The target is a heavy-metal-associated domain-containing protein from Armatimonadota, and the sequence used may be only one domain of it. The site spans two helical stretches and the loops beside them, and offers a mix of charged side chains and small residues that leave the backbone accessible. The binder is an antibody Fv, with VH and VL each numbered sequentially and not by an antibody scheme. All structures and outcomes here are computed, not measured in a laboratory.

Target sequence: MATETVAFVAPDIHCDGCATSIRRSLGKMAGVQAVDVHVGDRTVTVSFDPGVISPASLRERLEQAGFPAE

Starting design: VH: EVKLVESGGGLVKPGGSLKLSCTASGITFSSRTMSWVRQIPEKRLEWVASITPDGNIYYPDSVKGRFTISRDNVRNILYLQMSSLRSEDTALYYCARGFTFSYWGQGTLVTVSS VL: DIVMTQAAFSNPVTLGTSASISCRSTKSVEDDDVITFLYWYLQKPGQSPQLLIYQVSMLASGVPDRFSSSGSGTDFTLRISRVEAEDVGVYYCAQGLNYRWTFGGGTKLEIK

Co-folded model of the target and the binder:
Amino acid sequence: MATETVAFVAPDIHCDGCATSIRRSLGKMAGVQAVDVHVGDRTVTVSFDPGVISPASLRERLEQAGFPAE
Amino acid sequence: EVKLVESGGGLVKPGGSLKLSCTASGITFSSRTMSWVRQIPEKRLEWVASITPDGNIYYPDSVKGRFTISRDNVRNILYLQMSSLRSEDTALYYCARGFTFSYWGQGTLVTVSS
Amino acid sequence: DIVMTQAAFSNPVTLGTSASISCRSTKSVEDDDVITFLYWYLQKPGQSPQLLIYQVSMLASGVPDRFSSSGSGTDFTLRISRVEAEDVGVYYCAQGLNYRWTFGGGTKLEIK
């Protein structure tokens, strides 16, 4: 089992409700190990198993949640 | 300021082809999912195609195999290649940003008539 | 496909009062209990649609907070407090579950 980390900047993050939605949406995906959302920086940091899930899948899910990444 | 401008609409006979363009400005186009949505004469809205920054493409069954969405990230242009056009494809075609359709252009009219 | 149903007209409202617009889907528009793919759009006369609300309750940028939305499963409501003349138009609900967006037929807001 491997762990990698990727960070996304999502400019539409602007409240605690946004952060809760993102943590739920990404945190349920297979291969995701941790999700950290920093509202002030509008940044989402994801720790994941690269053998199970890719950064592209994480980016697309983040957009489905309403917070497209730069 | 985000600006989406569609072009390429016109009158075409059934079975014909047409290529729509959408020029985008005021966004980082290459990082955004882009979509086409059409509005049919009784105010009905219908999603037509989406393309993600990573190159994933989605179509409804009504256009799959007949329409091809593509993008030019250098020129910031979204395309919709339409073929085997039918009368039910007659609509005002909008370029829209994202999966949420967060911004819409003014549309380009496609009329398919025999 | 998930069918979205709206009445063609709202109950007429007096300017400055509240309006409600209902939307019903034939199936749940929630994926695996995490994201609810429910959206509201306004199309003002002669204009393109504009996004009002995504994921049931998230206001789009620039939308006044007198717009709100609630609901779950298959039943959703858009609420407009203190209706203004500029709110006239057709309101569409839509869903986007499983990369298959479908729209309601639209509800025209009527003002007395």
């Amino acid at each position: 089992m491997a762990t990698e980390t990727v960070a996304f900047v999502a400019p539409d993050i602007h409240c605690d409700g946004c952060a809760t939605s993102i943590r739920r949406s990404l945190g349920k995906m297979a291969g995701v190990q941790a999700v950290d959302v920093h509202v002030g920086d509008r940044t989402v940091t994801v720790s994941f198993d690269p053998g199970v899930i890719s950064p592209a899948s994480l980016r697309e899910r983040l957009e489905q949640a309403g917070f497209p990444a730069e | 300021e985000v600006k989406l401008v569609e072009s390429g609409g016109g009158l075409v006979k059934p079975g014909g082809s047409l290529k729509l363009s959408c020029t985008a400005s005021g966004i980082t186009f290459s990082s955004r999912t882009m979509s086409w949505v059409r509005q049919i004469p009784e105010k009905r809205l219908e999603w037509v195609a989406s393309i993600t920054p990573d190159g994933n493409i989605y179509y409804p069954d009504s256009v799959k195999g007949r329409f091809t969405i593509s993008r030019d990230n250098v020129r910031n242009i979204l395309y919709l290649q339409m073929s085997s056009l039918r009368s039910e494809d007659t609509a005002l075609y909008y370029c829209a940003r994202g999966f949420t359709f967060s911004y819409w252009g003014q549309g380009t009219l496609v009329t398919v008539s025999s | 496909d998930i069918v979205m149903t709206q009445a063609a007209f709202s109950n007429p409202v007096t300017l400055g009062t509240s309006a409600s617009i209902s939307c019903r889907s034939t199936k749940s528009v929630e994926d695996d209990d995490v994201i609810t793919f429910l959206y509201w759009y306004l199309q003002k006369p002669g204009q393109s649609p504009q996004l009002l609300i995504y994921q049931v309750s998230m206001l789009a940028s620039g939308v006044p907070d007198r717009f709100s939305s609630s609901g779950s499963g298959t039943d959703f409501t858009l609420r407009i407090s203190r209706v203004e003349a500029e709110d006239v138009g057709v309101y569409y609900c839509a869903q986007g579950l499983n990369y298959r967006w479908t729209f309601g037929g639209g509800t025209k807001l009527e003002i007395k």

## Variant 1

The first swaps are VH Thr33Ile and VL Asp33Gly/Val34Gly. In the starting design, VH Thr33 hydrogen-bonds to target Glu63, VL Asp33 forms a salt bridge with target Lys28, and VL Val34 rests against target Arg24, Ser25 and Lys28. For this variant, predicted binding is higher, and all three swaps are kept.

VH Ile33 lies against target Glu63 and makes a backbone hydrogen bond with it. VL Gly33 makes one with target Arg61, while VL Gly34 only grazes the surface. VL Tyr54 and Gln55 gain contacts with target Phe67 and Ser21, respectively, and VH Ser31, Asp54 and Asn56 lose theirs. The flexible glycines may let CDR-L1 settle between the helices, but no swap is tested alone.

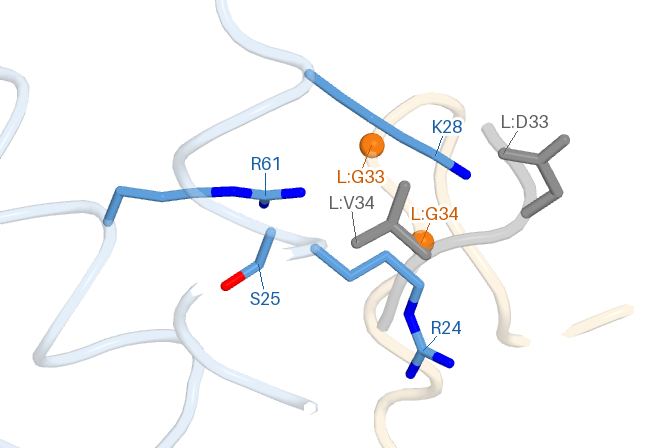
VL Asp33Gly/Val34Gly near target Arg24, Ser25, Lys28 and Arg61, with old side chains gray, new ones orange and target residues blue. Dashes in these pictures mark polar contacts in a single prediction; the description keeps to bonds found in a majority of the models.

## Variant 2

VH Arg32Leu replaces a CDR-H1 residue that touches target Pro68 and hydrogen-bonds to the backbone of target Ala69. Predicted binding goes up, and the swap is carried forward.

Leucine keeps the proline contact and gives up the hydrogen bond. A compact nonpolar side chain probably suits the proline ring better than a long charged one, which is costly to strip of water.

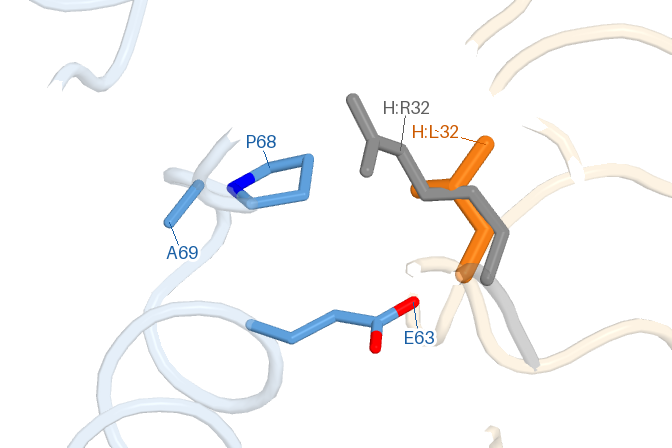
VH Arg32Leu with target Glu63, Pro68 and Ala69.

## Variant 3

VL Gly33Ser/Ile35Arg alters the glycine bonded to target Arg61 and an isoleucine nestled among target Ser25, Arg61, Gln64 and Ala65. The pair is a large predicted setback and is dropped.

The Fv adopts a different pose, in which neither new residue holds a lasting contact. Arginine may be too long for this niche and repelled by target Arg61, although serine could also restrict the loop.

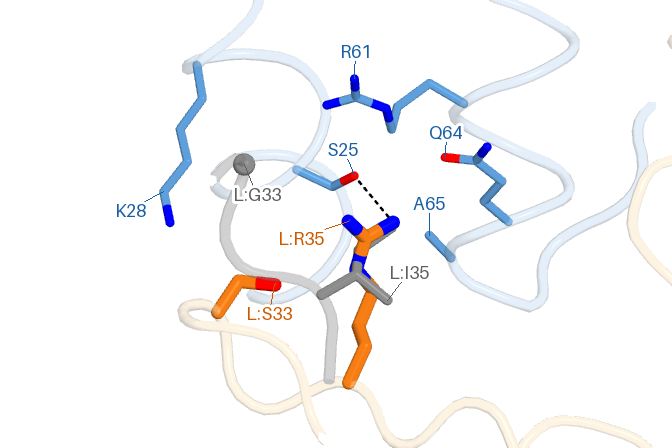
VL Gly33Ser/Ile35Arg with target Ser25, Lys28, Arg61, Gln64 and Ala65.

## Variant 4

In VL Asp31Asn/Ile35Ala/Tyr54Trp, the outgoing residues are an aspartate paired with target Arg61, the same isoleucine, and a framework tyrosine lying over target Gly66 and Phe67. The binder is now predicted to bind much less readily, so the best design so far is unchanged.

No reliable placement emerges, so the new contacts are unknown. Lost charge, lost nonpolar bulk and a larger ring could each contribute.

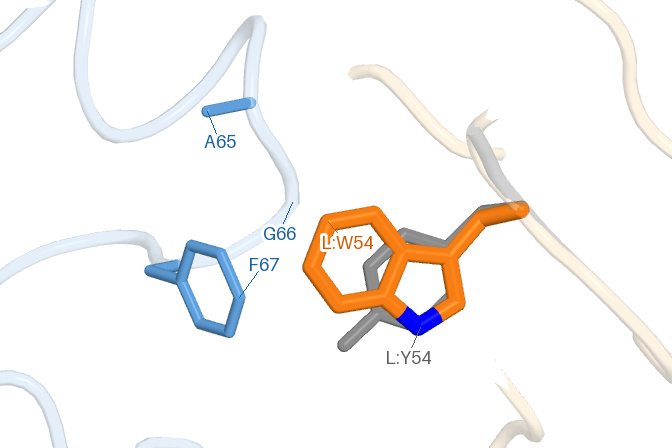
VL Tyr54Trp, laid onto the earlier design's pose, with target Ala65, Gly66 and Phe67.

## Variant 5

VH Ile33Tyr is combined with VL Asp31Arg/Phe37Thr. The old residues meet target Glu63, Arg61 and Gln64, respectively. With these swaps, the modelled binder appears to bind far less tightly, and none is kept.

The docking is again too uncertain to read. Reversing the charge opposite target Arg61 plausibly turns attraction into repulsion, but the added ring in VH and the missing one in VL may matter too.

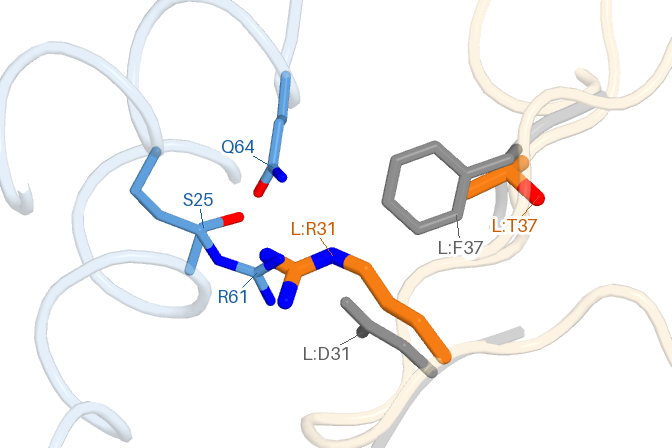
VL Asp31Arg/Phe37Thr, laid onto the earlier design's pose, with target Ser25, Arg61 and Gln64.

## Variant 6

VL Ile35Ala, now on its own, shortens the side chain that sits among target Ser25, Arg61, Gln64 and Ala65. Predicted binding is much lower, and isoleucine stays.

Alanine reaches only target Ser25, and the backbone hydrogen bonds of VH Ile33 and VL Gly33 disappear. New contacts from VH Thr52 and Asp54, including a salt bridge from the latter to target Arg59, do not compensate. The isoleucine seems to fill the space between the helices and thereby steady the wider interface.

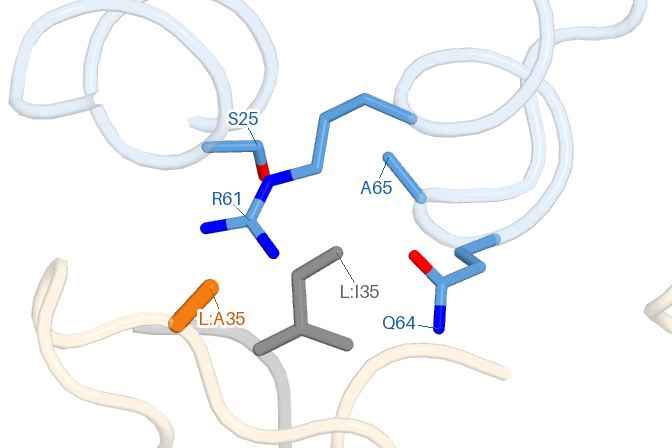
VL Ile35Ala with target Ser25, Arg61, Gln64 and Ala65.

## Variant 7

VH Ile33Thr/Phe99Tyr restores the original threonine and adds a hydroxyl to a CDR-H3 ring. Both outgoing residues touch target Glu63 and make backbone hydrogen bonds with it, and the phenylalanine also covers target Gln64. Computed binding goes up, making this the best design so far.

VH Thr33 keeps the backbone bond and adds a further hydrogen bond to target Glu63, while VH Tyr99 reproduces the phenylalanine's contacts. A hydroxyl beside the carboxylate is a plausible source of the gain, but the two effects cannot be separated.

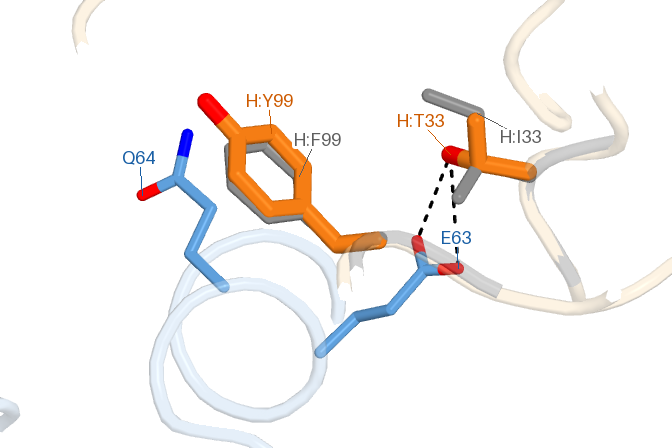
VH Ile33Thr/Phe99Tyr with target Glu63 and Gln64.

## Variant 8

VH Tyr99Lys exchanges the ring lying across target Glu63 and Gln64 for a flexible, positively charged chain. The prediction is a large setback, and tyrosine is retained.

Lysine still touches both residues and gains a salt bridge with target Glu60, but the backbone hydrogen bond to Glu63 is lost. A broad, rigid ring probably seats this loop against the helix in a way that an ion pair cannot replace.

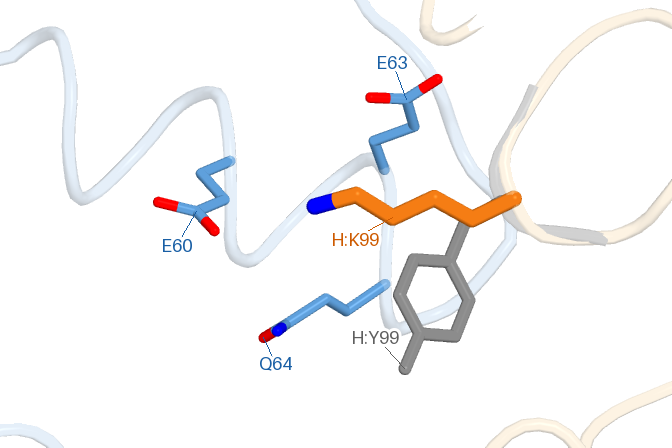
VH Tyr99Lys with target Glu60, Glu63 and Gln64.

## Variant 9

VH Thr33Lys accompanies VL Tyr39Phe. The threonine is hydrogen-bonded to target Glu63, and the tyrosine only brushes target Gln64. The binder is now expected to bind less readily, and both swaps are discarded.

VH Lys33 retains just the backbone bond and forms no salt bridge, despite the nearby acid. VL Phe39 has no persistent contact, while VL Met58 picks up target Ser21. Losing either hydroxyl could explain the decline.

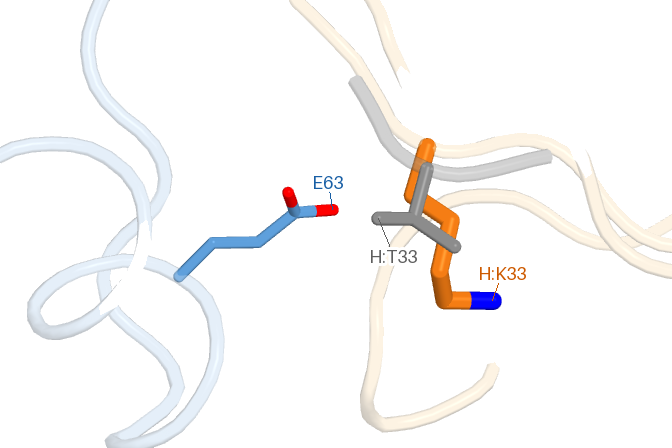
VH Thr33Lys with target Glu63.

## Variant 10

VH Leu32Arg is paired with VL Tyr54Leu. The outgoing leucine touches target Pro68, and the tyrosine spans target Ala65, Gly66 and Phe67. In the model, the binder appears to bind less tightly, so neither swap is adopted.

VH Arg32 regains its bond to the backbone of target Ala69, but VL Leu54 reaches only target Gly66. VH Arg97 loses its salt bridge with target Asp12, and VL Met58 moves from target Cys18 to Phe67. The result agrees with variant 2, and poorer coverage of the target loop may add to the cost.

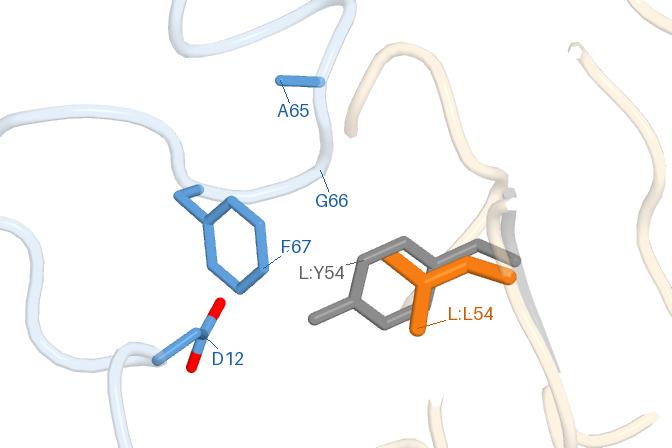
VL Tyr54Leu with target Asp12, Ala65, Gly66 and Phe67.

## Variant 11

VL Phe37Gln/Met58Tyr replaces the residues that lean on target Gln64 and Cys18, respectively. Predicted binding is far lower, and the pair is set aside.

The complex cannot be placed with confidence, so contacts offer no explanation. As in variant 5, a polar residue replaces the ring at VL 37, which hints that the ring matters, though neither variant isolates it.

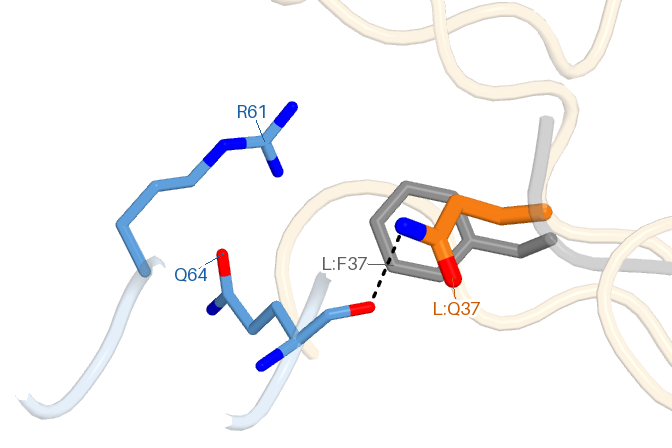
VL Phe37Gln with target Arg61 and Gln64.

## Variant 12

VH Arg97Tyr joins VL Gly33Trp/Gln55Phe. The arginine pairs with target Asp12, the glycine bonds to target Arg61, and the glutamine hydrogen-bonds to target Ser21, Arg24 and the Ala65 backbone. Computed binding falls sharply, and the best design so far stands.

The pose shifts, and VH Tyr97 finds no stable partner. VL Trp33 lies against target Lys28 and Arg61, and VL Phe55 against target Ala65 and Gly66, without the former hydrogen bonds. VL Ile35 loses most of its contacts, while VH Leu32, Asp54 and Asn56 gain some. The bulky rings probably displace the Fv while removing its polar anchors.

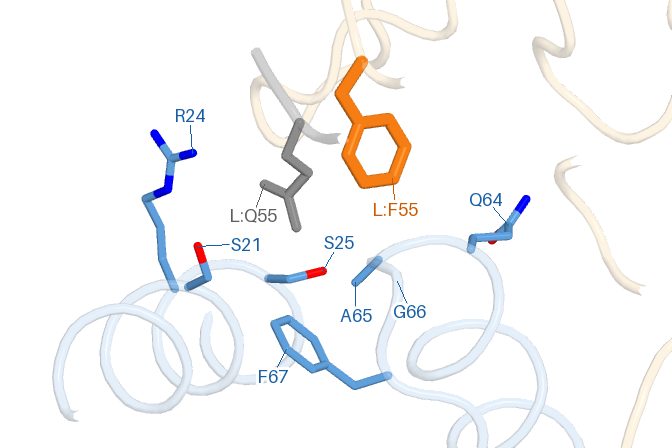
VL Gln55Phe with target Ser21, Arg24, Ser25, Gln64, Ala65, Gly66 and Phe67.

## Variant 13

VL Ile35Tyr/Gln55Tyr/Tyr99His changes the isoleucine between the helices, the glutamine bonded to target Ser21, Arg24 and Ala65, and a CDR-L3 tyrosine that hydrogen-bonds to target Glu60. The set is a large predicted setback and is not kept.

No dependable binding mode is found. The new tyrosines may crowd the space between the helices, and histidine may fall short of target Glu60, but both ideas are conjecture.

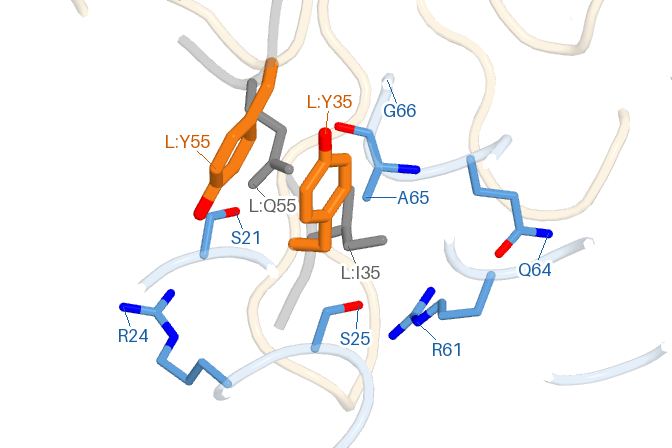
VL Ile35Tyr/Gln55Tyr with target Ser21, Arg24, Ser25, Arg61, Gln64, Ala65 and Gly66.

## Variant 14

VH Tyr99Lys is tried with VL Ile35Val/Tyr99Asn. The VH tyrosine covers target Glu63 and Gln64, the isoleucine bridges the helices, and the VL tyrosine bonds to target Glu60. The binder is predicted to bind much less readily, and the swaps are dropped.

VH Lys99 again pairs with target Glu60 and lacks the backbone bond. VL Val35 reaches only target Arg61, and VL Asn99 scarcely meets target Glu60. VH Ser31 gains target Glu70, and VL Met58 trades target Cys18 for Ser21. Because the lysine is costly alone, the effect of the shorter VL side chains remains uncertain.

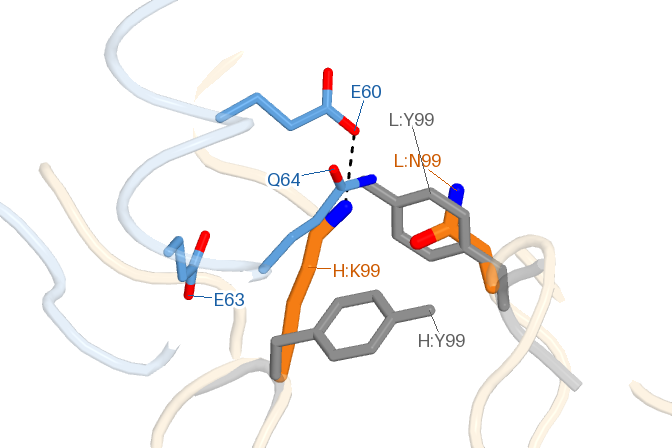
VH Tyr99Lys and VL Tyr99Asn with target Glu60, Glu63 and Gln64.

## Variant 15

VH Ser31Asp/Thr33Ser/Tyr99Gly alters a serine that skims target Arg59, Ala69 and Glu70, together with the threonine and tyrosine that hold target Glu63. The modelled binder appears to bind far less tightly, and the swaps are not adopted.

VH Asp31 stays peripheral and VH Ser33 preserves the threonine's hydrogen bonds, but VH Gly99 hardly reaches target Glu63. VH Asp54 also comes close to the like-charged target Glu60. Loss of the ring is the likeliest cause, consistent with variant 8, though added negative charge may contribute.

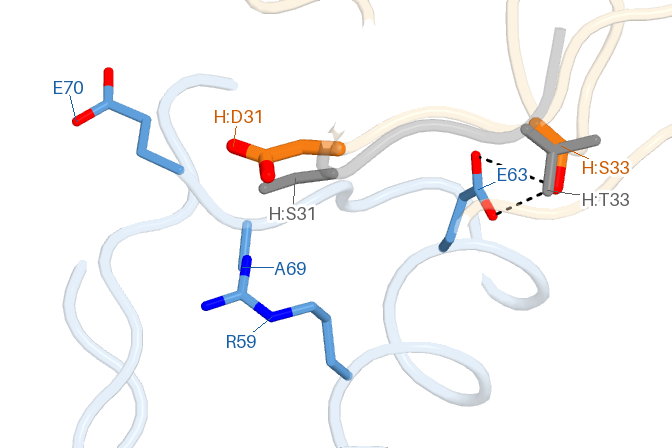
VH Ser31Asp/Thr33Ser with target Arg59, Glu63, Ala69 and Glu70.

## Overall best design

Variant 7 is the best overall, with a confidently modelled interface and predicted binding far above that of the start. Its net changes are VH Arg32Leu/Phe99Tyr and VL Asp33Gly/Val34Gly.

Final design: VH: EVKLVESGGGLVKPGGSLKLSCTASGITFSSLTMSWVRQIPEKRLEWVASITPDGNIYYPDSVKGRFTISRDNVRNILYLQMSSLRSEDTALYYCARGYTFSYWGQGTLVTVSS VL: DIVMTQAAFSNPVTLGTSASISCRSTKSVEDDGGITFLYWYLQKPGQSPQLLIYQVSMLASGVPDRFSSSGSGTDFTLRISRVEAEDVGVYYCAQGLNYRWTFGGGTKLEIK

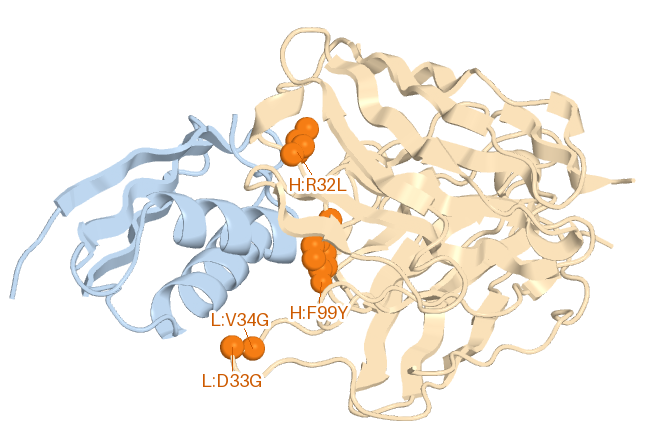
The final complex, with the target pale blue, the binder pale orange and side chains that differ from the start as orange spheres.

## What the predictions favor

The interface centers on the target helix from Glu60 to Ala65. Single swaps give the clearest guidance: the predictions favor isoleucine at VL 35 to fill the space between the helices, an aromatic ring at VH 99 over target Glu63 and Gln64, and nonpolar leucine at VH 32 against target Pro68.

Combined swaps give weaker support for the rest. The favored design has a small hydroxyl side chain at VH 33 for target Glu63, glycines at VL 33 and 34, and an acid at VL 31 opposite target Arg61. It keeps rings at VL 37 and 54 against target Gln64 and the Ala65–Phe67 stretch, and methionine at VL 58 against target Cys18. Its other polar links run from VL Gln55 to target Ser21, Arg24 and Ala65, from VL Tyr99 to target Glu60, and from VH Arg97 to target Asp12.

The predictions disfavor shrinking VL Ile35 and, less certainly, crowding its surroundings with large rings or placing positive charge near target Arg61. They also disfavor giving up a well-seated ring for a salt bridge, since on this surface a close fit appears to count for more than an added charge pair.